The target is 3-hydroxyacyl-CoA dehydrogenase type-2.

Target sequence: METAKSKFGRLDVSVNCAGTACAYDTYNFNKDRPHMLEDFSRLMTVNTVGTFNVIRLAAQMMAKNEPNSDGQRGVIINTSSYAAYDGQRGQAAYSASNAGIVGMTLPIAREFSSEGIRVVTIVPGLFDTPMCVGNLLEEVEEFLTETVLFPQRLGHPKEYAELVQSIVENPLINGTSIRLDGGFRSFPFVS

Starting minibinder sequence: LAFAMEFLRGAEVVVIEAIQLNPDTYQVLVWAEQRGREVLVSFYEKKENVKRSIPEFLEFVRNN

All structures and outcomes described here are computed predictions, not laboratory measurements.

## Mutant 1

What's the likely effect of L21->E + D24->L + R37->Y? In the starting binder, L21 rests on target V46, D24 grazes target R42, and R37 lies against target D12 and V168.

Likely a loss in binding, so the starting sequence remains the working design. The mutant has no reliable bound structure, and no single mutation can be blamed.

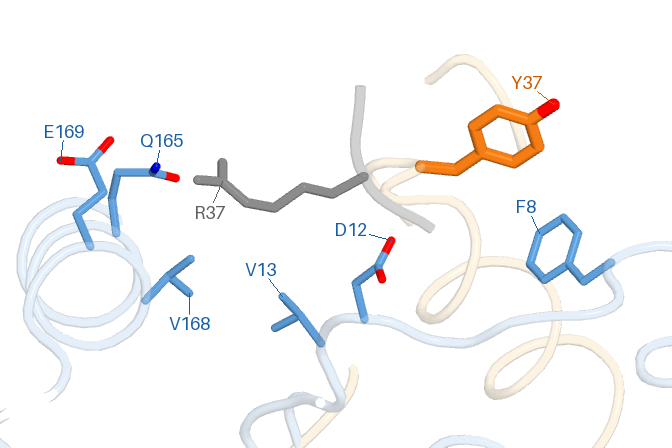
R37->Y is overlaid on the starting pose near target D12 and V168, with the old side chain gray, the new one orange and target residues blue. Dashes in these pictures mark polar contacts in a single prediction; the text goes by what most predictions agree on, which may be fewer bonds.

## Mutant 2

Does W31->M favour binding or disfavour it? W31, on the binder's second strand, contacts target M1, A4, F8, L11 and M61.

Neither, the prediction suggests, and W31 stays. Methionine reaches only target A4 and F8, but new contacts elsewhere, including binder I16 against target T3 and A4, may compensate.

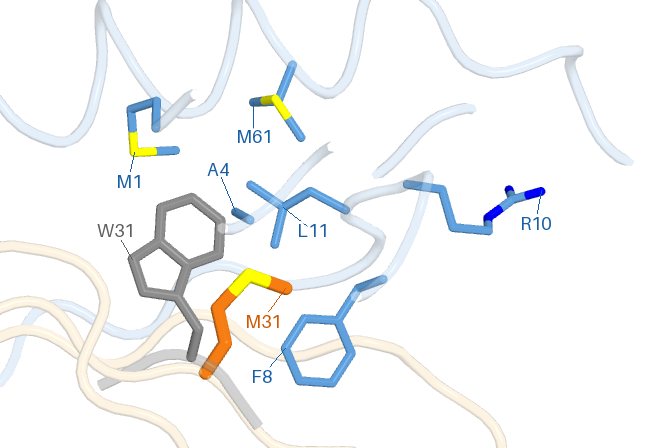
W31->M is shown among target M1, A4, F8, L11 and M61.

## Mutant 3

Is binding enhanced by E17->H + A32->D + V39->Y? On the binder's strands, E17 hydrogen-bonds to the backbone of target M1, A32 brushes target F8, and V39 sits against target V13.

No, predicted binding is essentially unaltered, and none is kept. The binder shifts, with Y39 retaining target V13 and hydrogen-bonding to target Q165, while H17 and D32 make only glancing contact. Gains and losses may cancel.

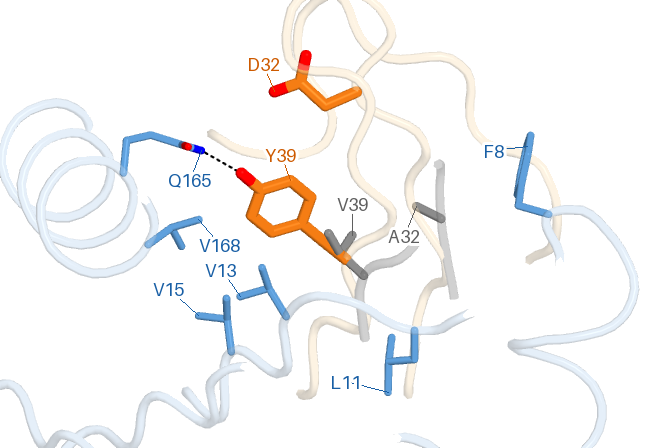
V39->Y and A32->D appear with target F8, V13 and Q165.

## Mutant 4

If F7->V were made, would binding suffer? F7, in the binder's first helix, lies against target V15, A161 and V164.

No, predicted binding actually improves, and V7 enters the working design. Valine keeps those partners and adds target Y160, while binder A2 reaches target P157 and binder V41 reaches target V15. A compact hydrophobic side chain may let the helix settle closer.

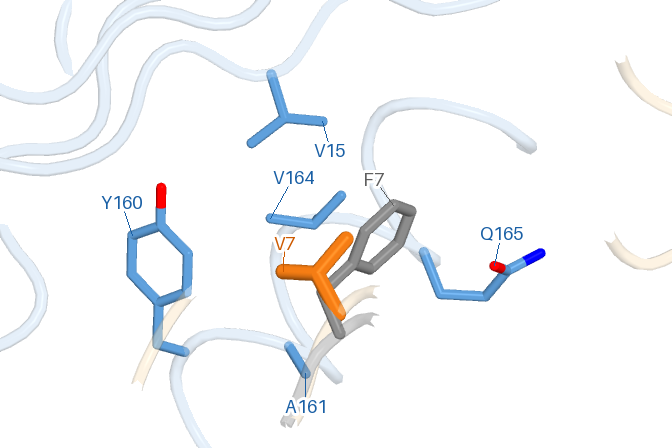
F7->V is shown beside target V15, Y160, A161 and V164.

## Mutant 5

What's the likely effect of I19->L? I19, on the binder's first strand, has no consistent contact with the target.

Likely a large loss in binding, so I19 stays. The mutant cannot be placed with confidence, and the contacts do not explain why. Isoleucine's beta-branched shape may support the strand better than leucine does.

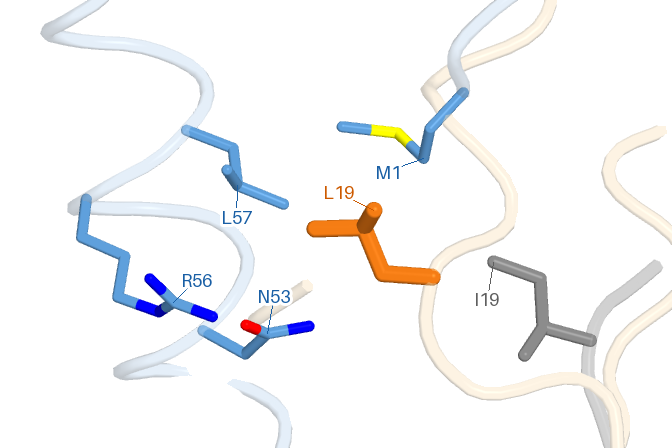
I19->L is overlaid on the working design's pose near target M1, N53, R56 and L57.

## Mutant 6

Does N22->D favour binding or disfavour it? Binder N22, also on the first strand, only skims target R42, T45 and V46.

Neither, it seems from the prediction, and N22 stays. Aspartate lies against target R42 and forms a salt bridge with it, but the attraction may only repay the cost of taking both charges out of water.

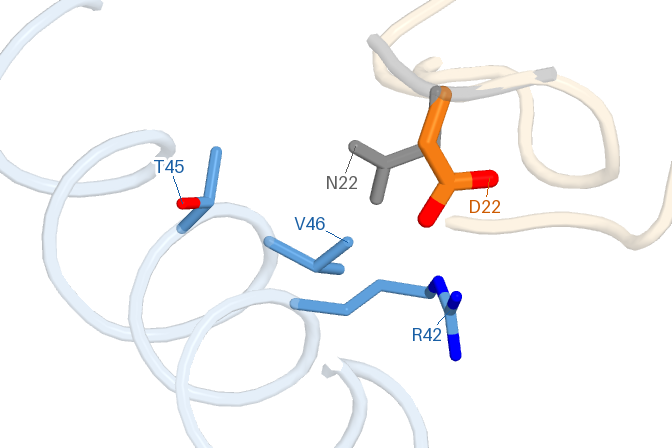
N22->D appears beside target R42, T45 and V46.

## Mutant 7

Is binding enhanced by E17->F? Binder E17 hydrogen-bonds from the first strand to the backbone of target M1.

No, predicted binding is greatly diminished, and E17 stays. No dependable bound structure emerges. Losing the hydrogen bond is probably not the whole reason, since histidine also lacks it and is tolerated within mutant 3. The position may need a polar side chain.

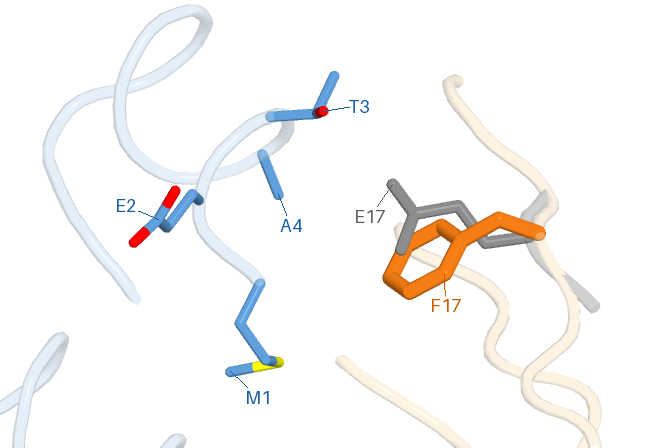
E17->F is shown with target M1, E2, T3 and A4.

## Mutant 8

If Y44->P were made, would binding suffer? Y44, on the binder's third strand, contacts target A18, G19 and V46 and hydrogen-bonds to the target backbone at V46 and T51.

Yes, binding is predicted to suffer badly, and the mutant is set aside. Its placement on the target is uncertain. Proline removes the aromatic ring and its hydroxyl and restricts the backbone, changes that this particular sequence apparently cannot absorb.

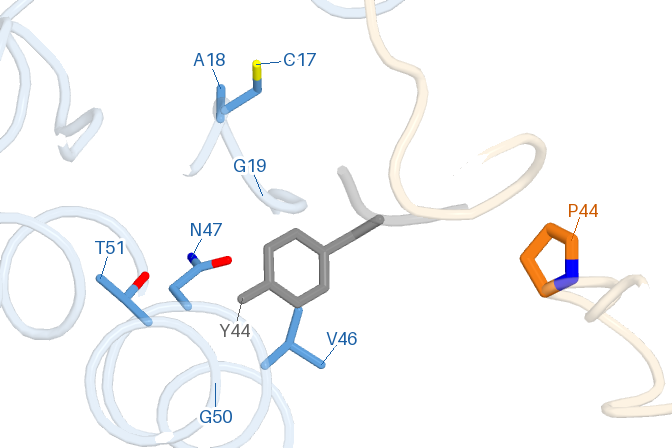
Y44->P is overlaid on the working design's pose near target A18, G19, V46 and T51.

## Mutant 9

What's the likely effect of V15->E? In the working design, binder V15 sits on the first strand without a lasting target contact.

Likely a gain in binding, and E15 is carried forward alongside V7. Glutamate forms a salt bridge with target K7. Its length and negative charge probably give an idle position a useful hold on the lysine.

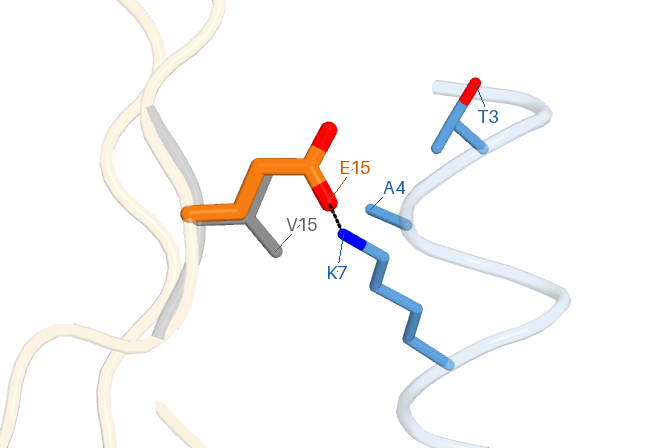
V15->E appears with target T3, A4 and K7.

## Mutant 10

Does V39->L favour binding or disfavour it? Binder V39 rests on target V13, within the stretch of the third strand that pairs with the target's backbone.

The prediction is that it disfavours binding, so V39 stays. Leucine only brushes target F8, L11 and V13. Size alone is an unlikely cause, because tyrosine is tolerated within mutant 3. What seems to matter is firm contact with target V13, which valine and tyrosine both make.

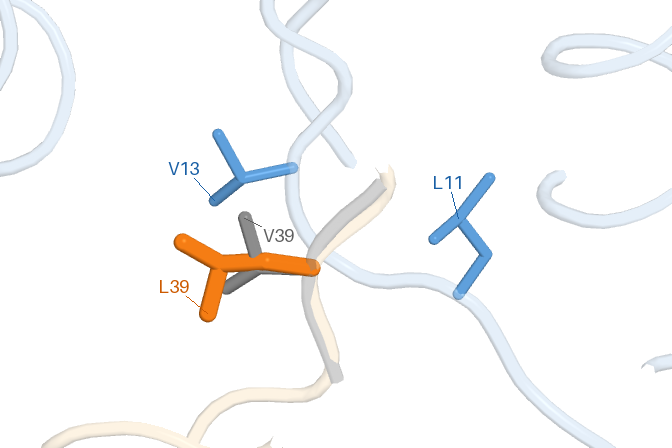
V39->L is shown beside target L11 and V13.

## Mutant 11

Is binding enhanced by A18->L? Binder A18, on the first strand, makes no regular contact with the target.

No, computed binding is essentially unaltered, and alanine stays. Leucine finds no partner on the target either, so its extra hydrophobic surface probably adds nothing to the interface.

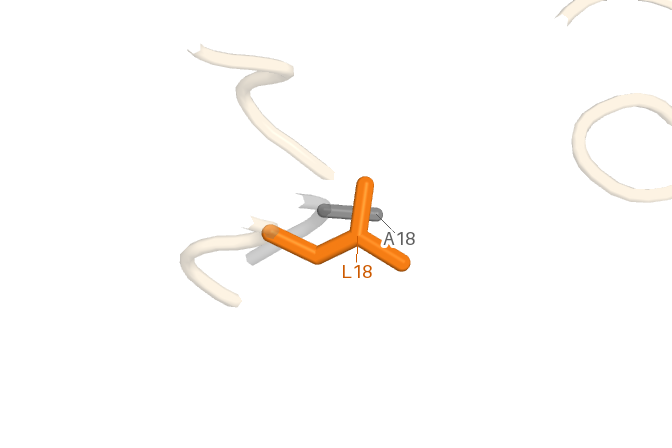
A18->L is shown with no target residue near enough to draw.

## Mutant 12

If F3->L + V7->R + E38->M were made, would binding suffer? In the binder's first helix, F3 contacts target C17, P124, F127, T129, P157 and Y160, while V7 contacts target V15, Y160, A161 and V164. Binder E38, on the third strand, lies against target F8 and R10 and hydrogen-bonds through its backbone to target D12 and V13.

Yes, binding is expected to suffer, and none is kept. Binder M38 preserves the glutamate's contacts, but L3 holds only target T129, P157 and Y160, and R7 only target V164. A long, charged arginine in a hydrophobic patch is a plausible cause, though it is not tested alone.

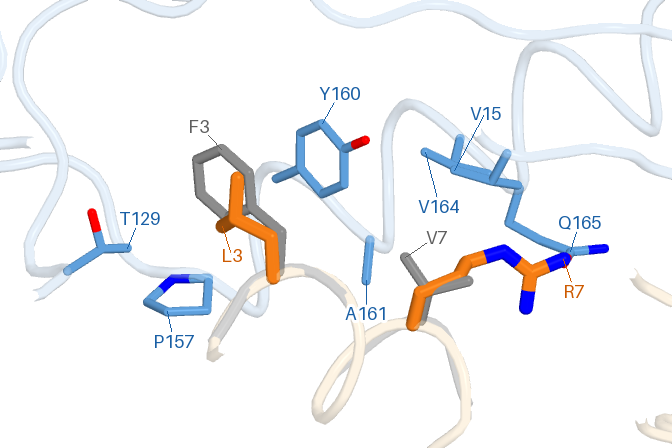
F3->L and V7->R appear with target T129, P157, Y160 and V164.

## Mutant 13

What's the likely effect of F3->L alone? The ring of binder F3 nestles among target C17, P124, F127, T129, P157 and Y160.

Likely no real change in binding, and F3 stays. Leucine gives up target C17, P124 and F127, but its remaining hydrophobic contact appears sufficient. This suggests that the loss in mutant 12 involves the other mutations, alone or in combination.

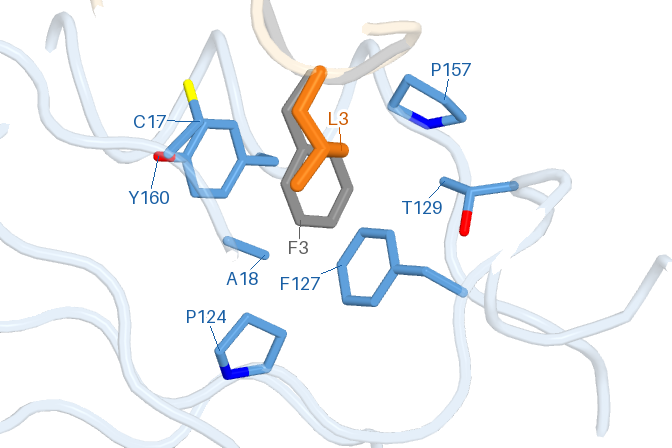
F3->L is shown among target C17, P124, F127, T129, P157 and Y160.

## Mutant 14

Does N22->T + Y44->P + F57->I favour binding or disfavour it? Binder N22 now rests on target R42. Binder Y44 contacts target A18, G19 and V46, hydrogen-bonding to the V46 backbone, while F57, in the binder's second helix, has no stable target contact.

It favours predicted binding, and all three mutations join the working design. Binder T22 meets target T45, and P44 keeps the tyrosine's packing partners without the hydrogen bond. Elsewhere, binder E15, L21 and Q27 gain target T3, G50 and V54 respectively, although V7 and V41 lose some contact.

The same proline is strongly unfavourable alone in mutant 8, so its effect evidently depends on the surrounding sequence. Binder T22, I57 or the previously added E15 may accommodate it, but none can be singled out.

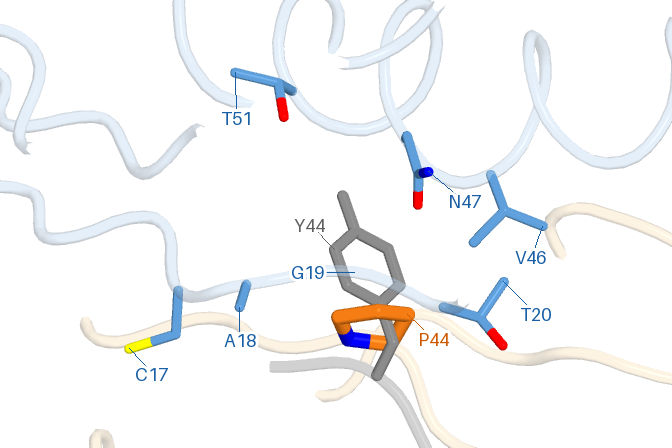
Y44->P appears beside target A18, G19 and V46.

## Mutant 15

Is binding enhanced by P55->E? P55 lies in the binder's second helix, with no persistent target contact.

Yes, predicted binding is enhanced, and E55 is kept. It has no steady target partner either, although binder E17 now lies against target M1. The contacts explain little, but replacing a proline may stabilise the helix and, through it, the fold.

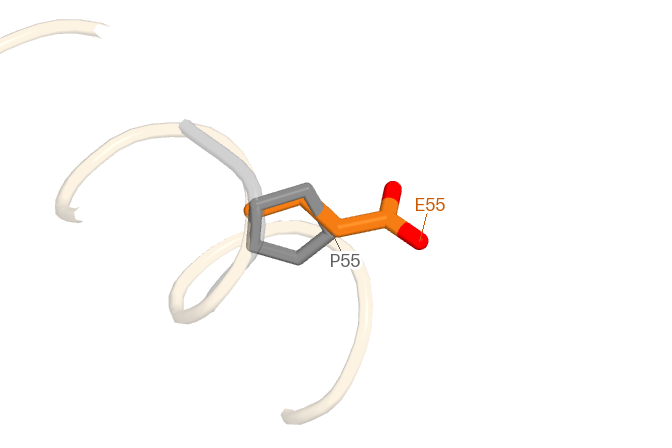
P55->E is shown with no target residue close enough to include.

## What the target wants

The best design carries F7->V + V15->E + N22->T + Y44->P + P55->E + F57->I. It is predicted to bind far better than the start, and its interface is modelled with confidence.

Final sequence: LAFAMEVLRGAEVVEIEAIQLTPDTYQVLVWAEQRGREVLVSFPEKKENVKRSIEEILEFVRNN

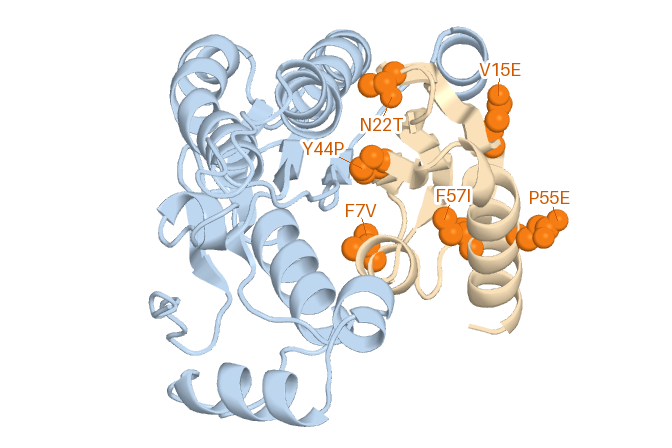
The final complex shows the target in pale blue, the binder in pale orange and the side chains that differ from the start as orange spheres.

The predictions favour a binder whose third strand pairs, through the backbones of E38, L40 and S42, with target residues from D12 to C17. Binder position 39 should sit firmly on target V13, as valine does. The binder's first helix needs hydrophobic side chains for the patch around target P157, Y160 and A161: phenylalanine or leucine at 3, and compact valine at 7.

On the binder's other strands, the predictions favour glutamate at 15 facing target K7, a polar residue at 17 near target M1, and tryptophan or methionine at 31 against target A4 and F8. Binder L21 and position 44 cover target V46. Away from the interface, glutamate is preferred to proline at binder position 55.

They argue against leucine at binder positions 19 and 39, phenylalanine at 17 and, less certainly, arginine at 7. Proline at 44 is favoured only in the company of other mutations and is best avoided as a lone change.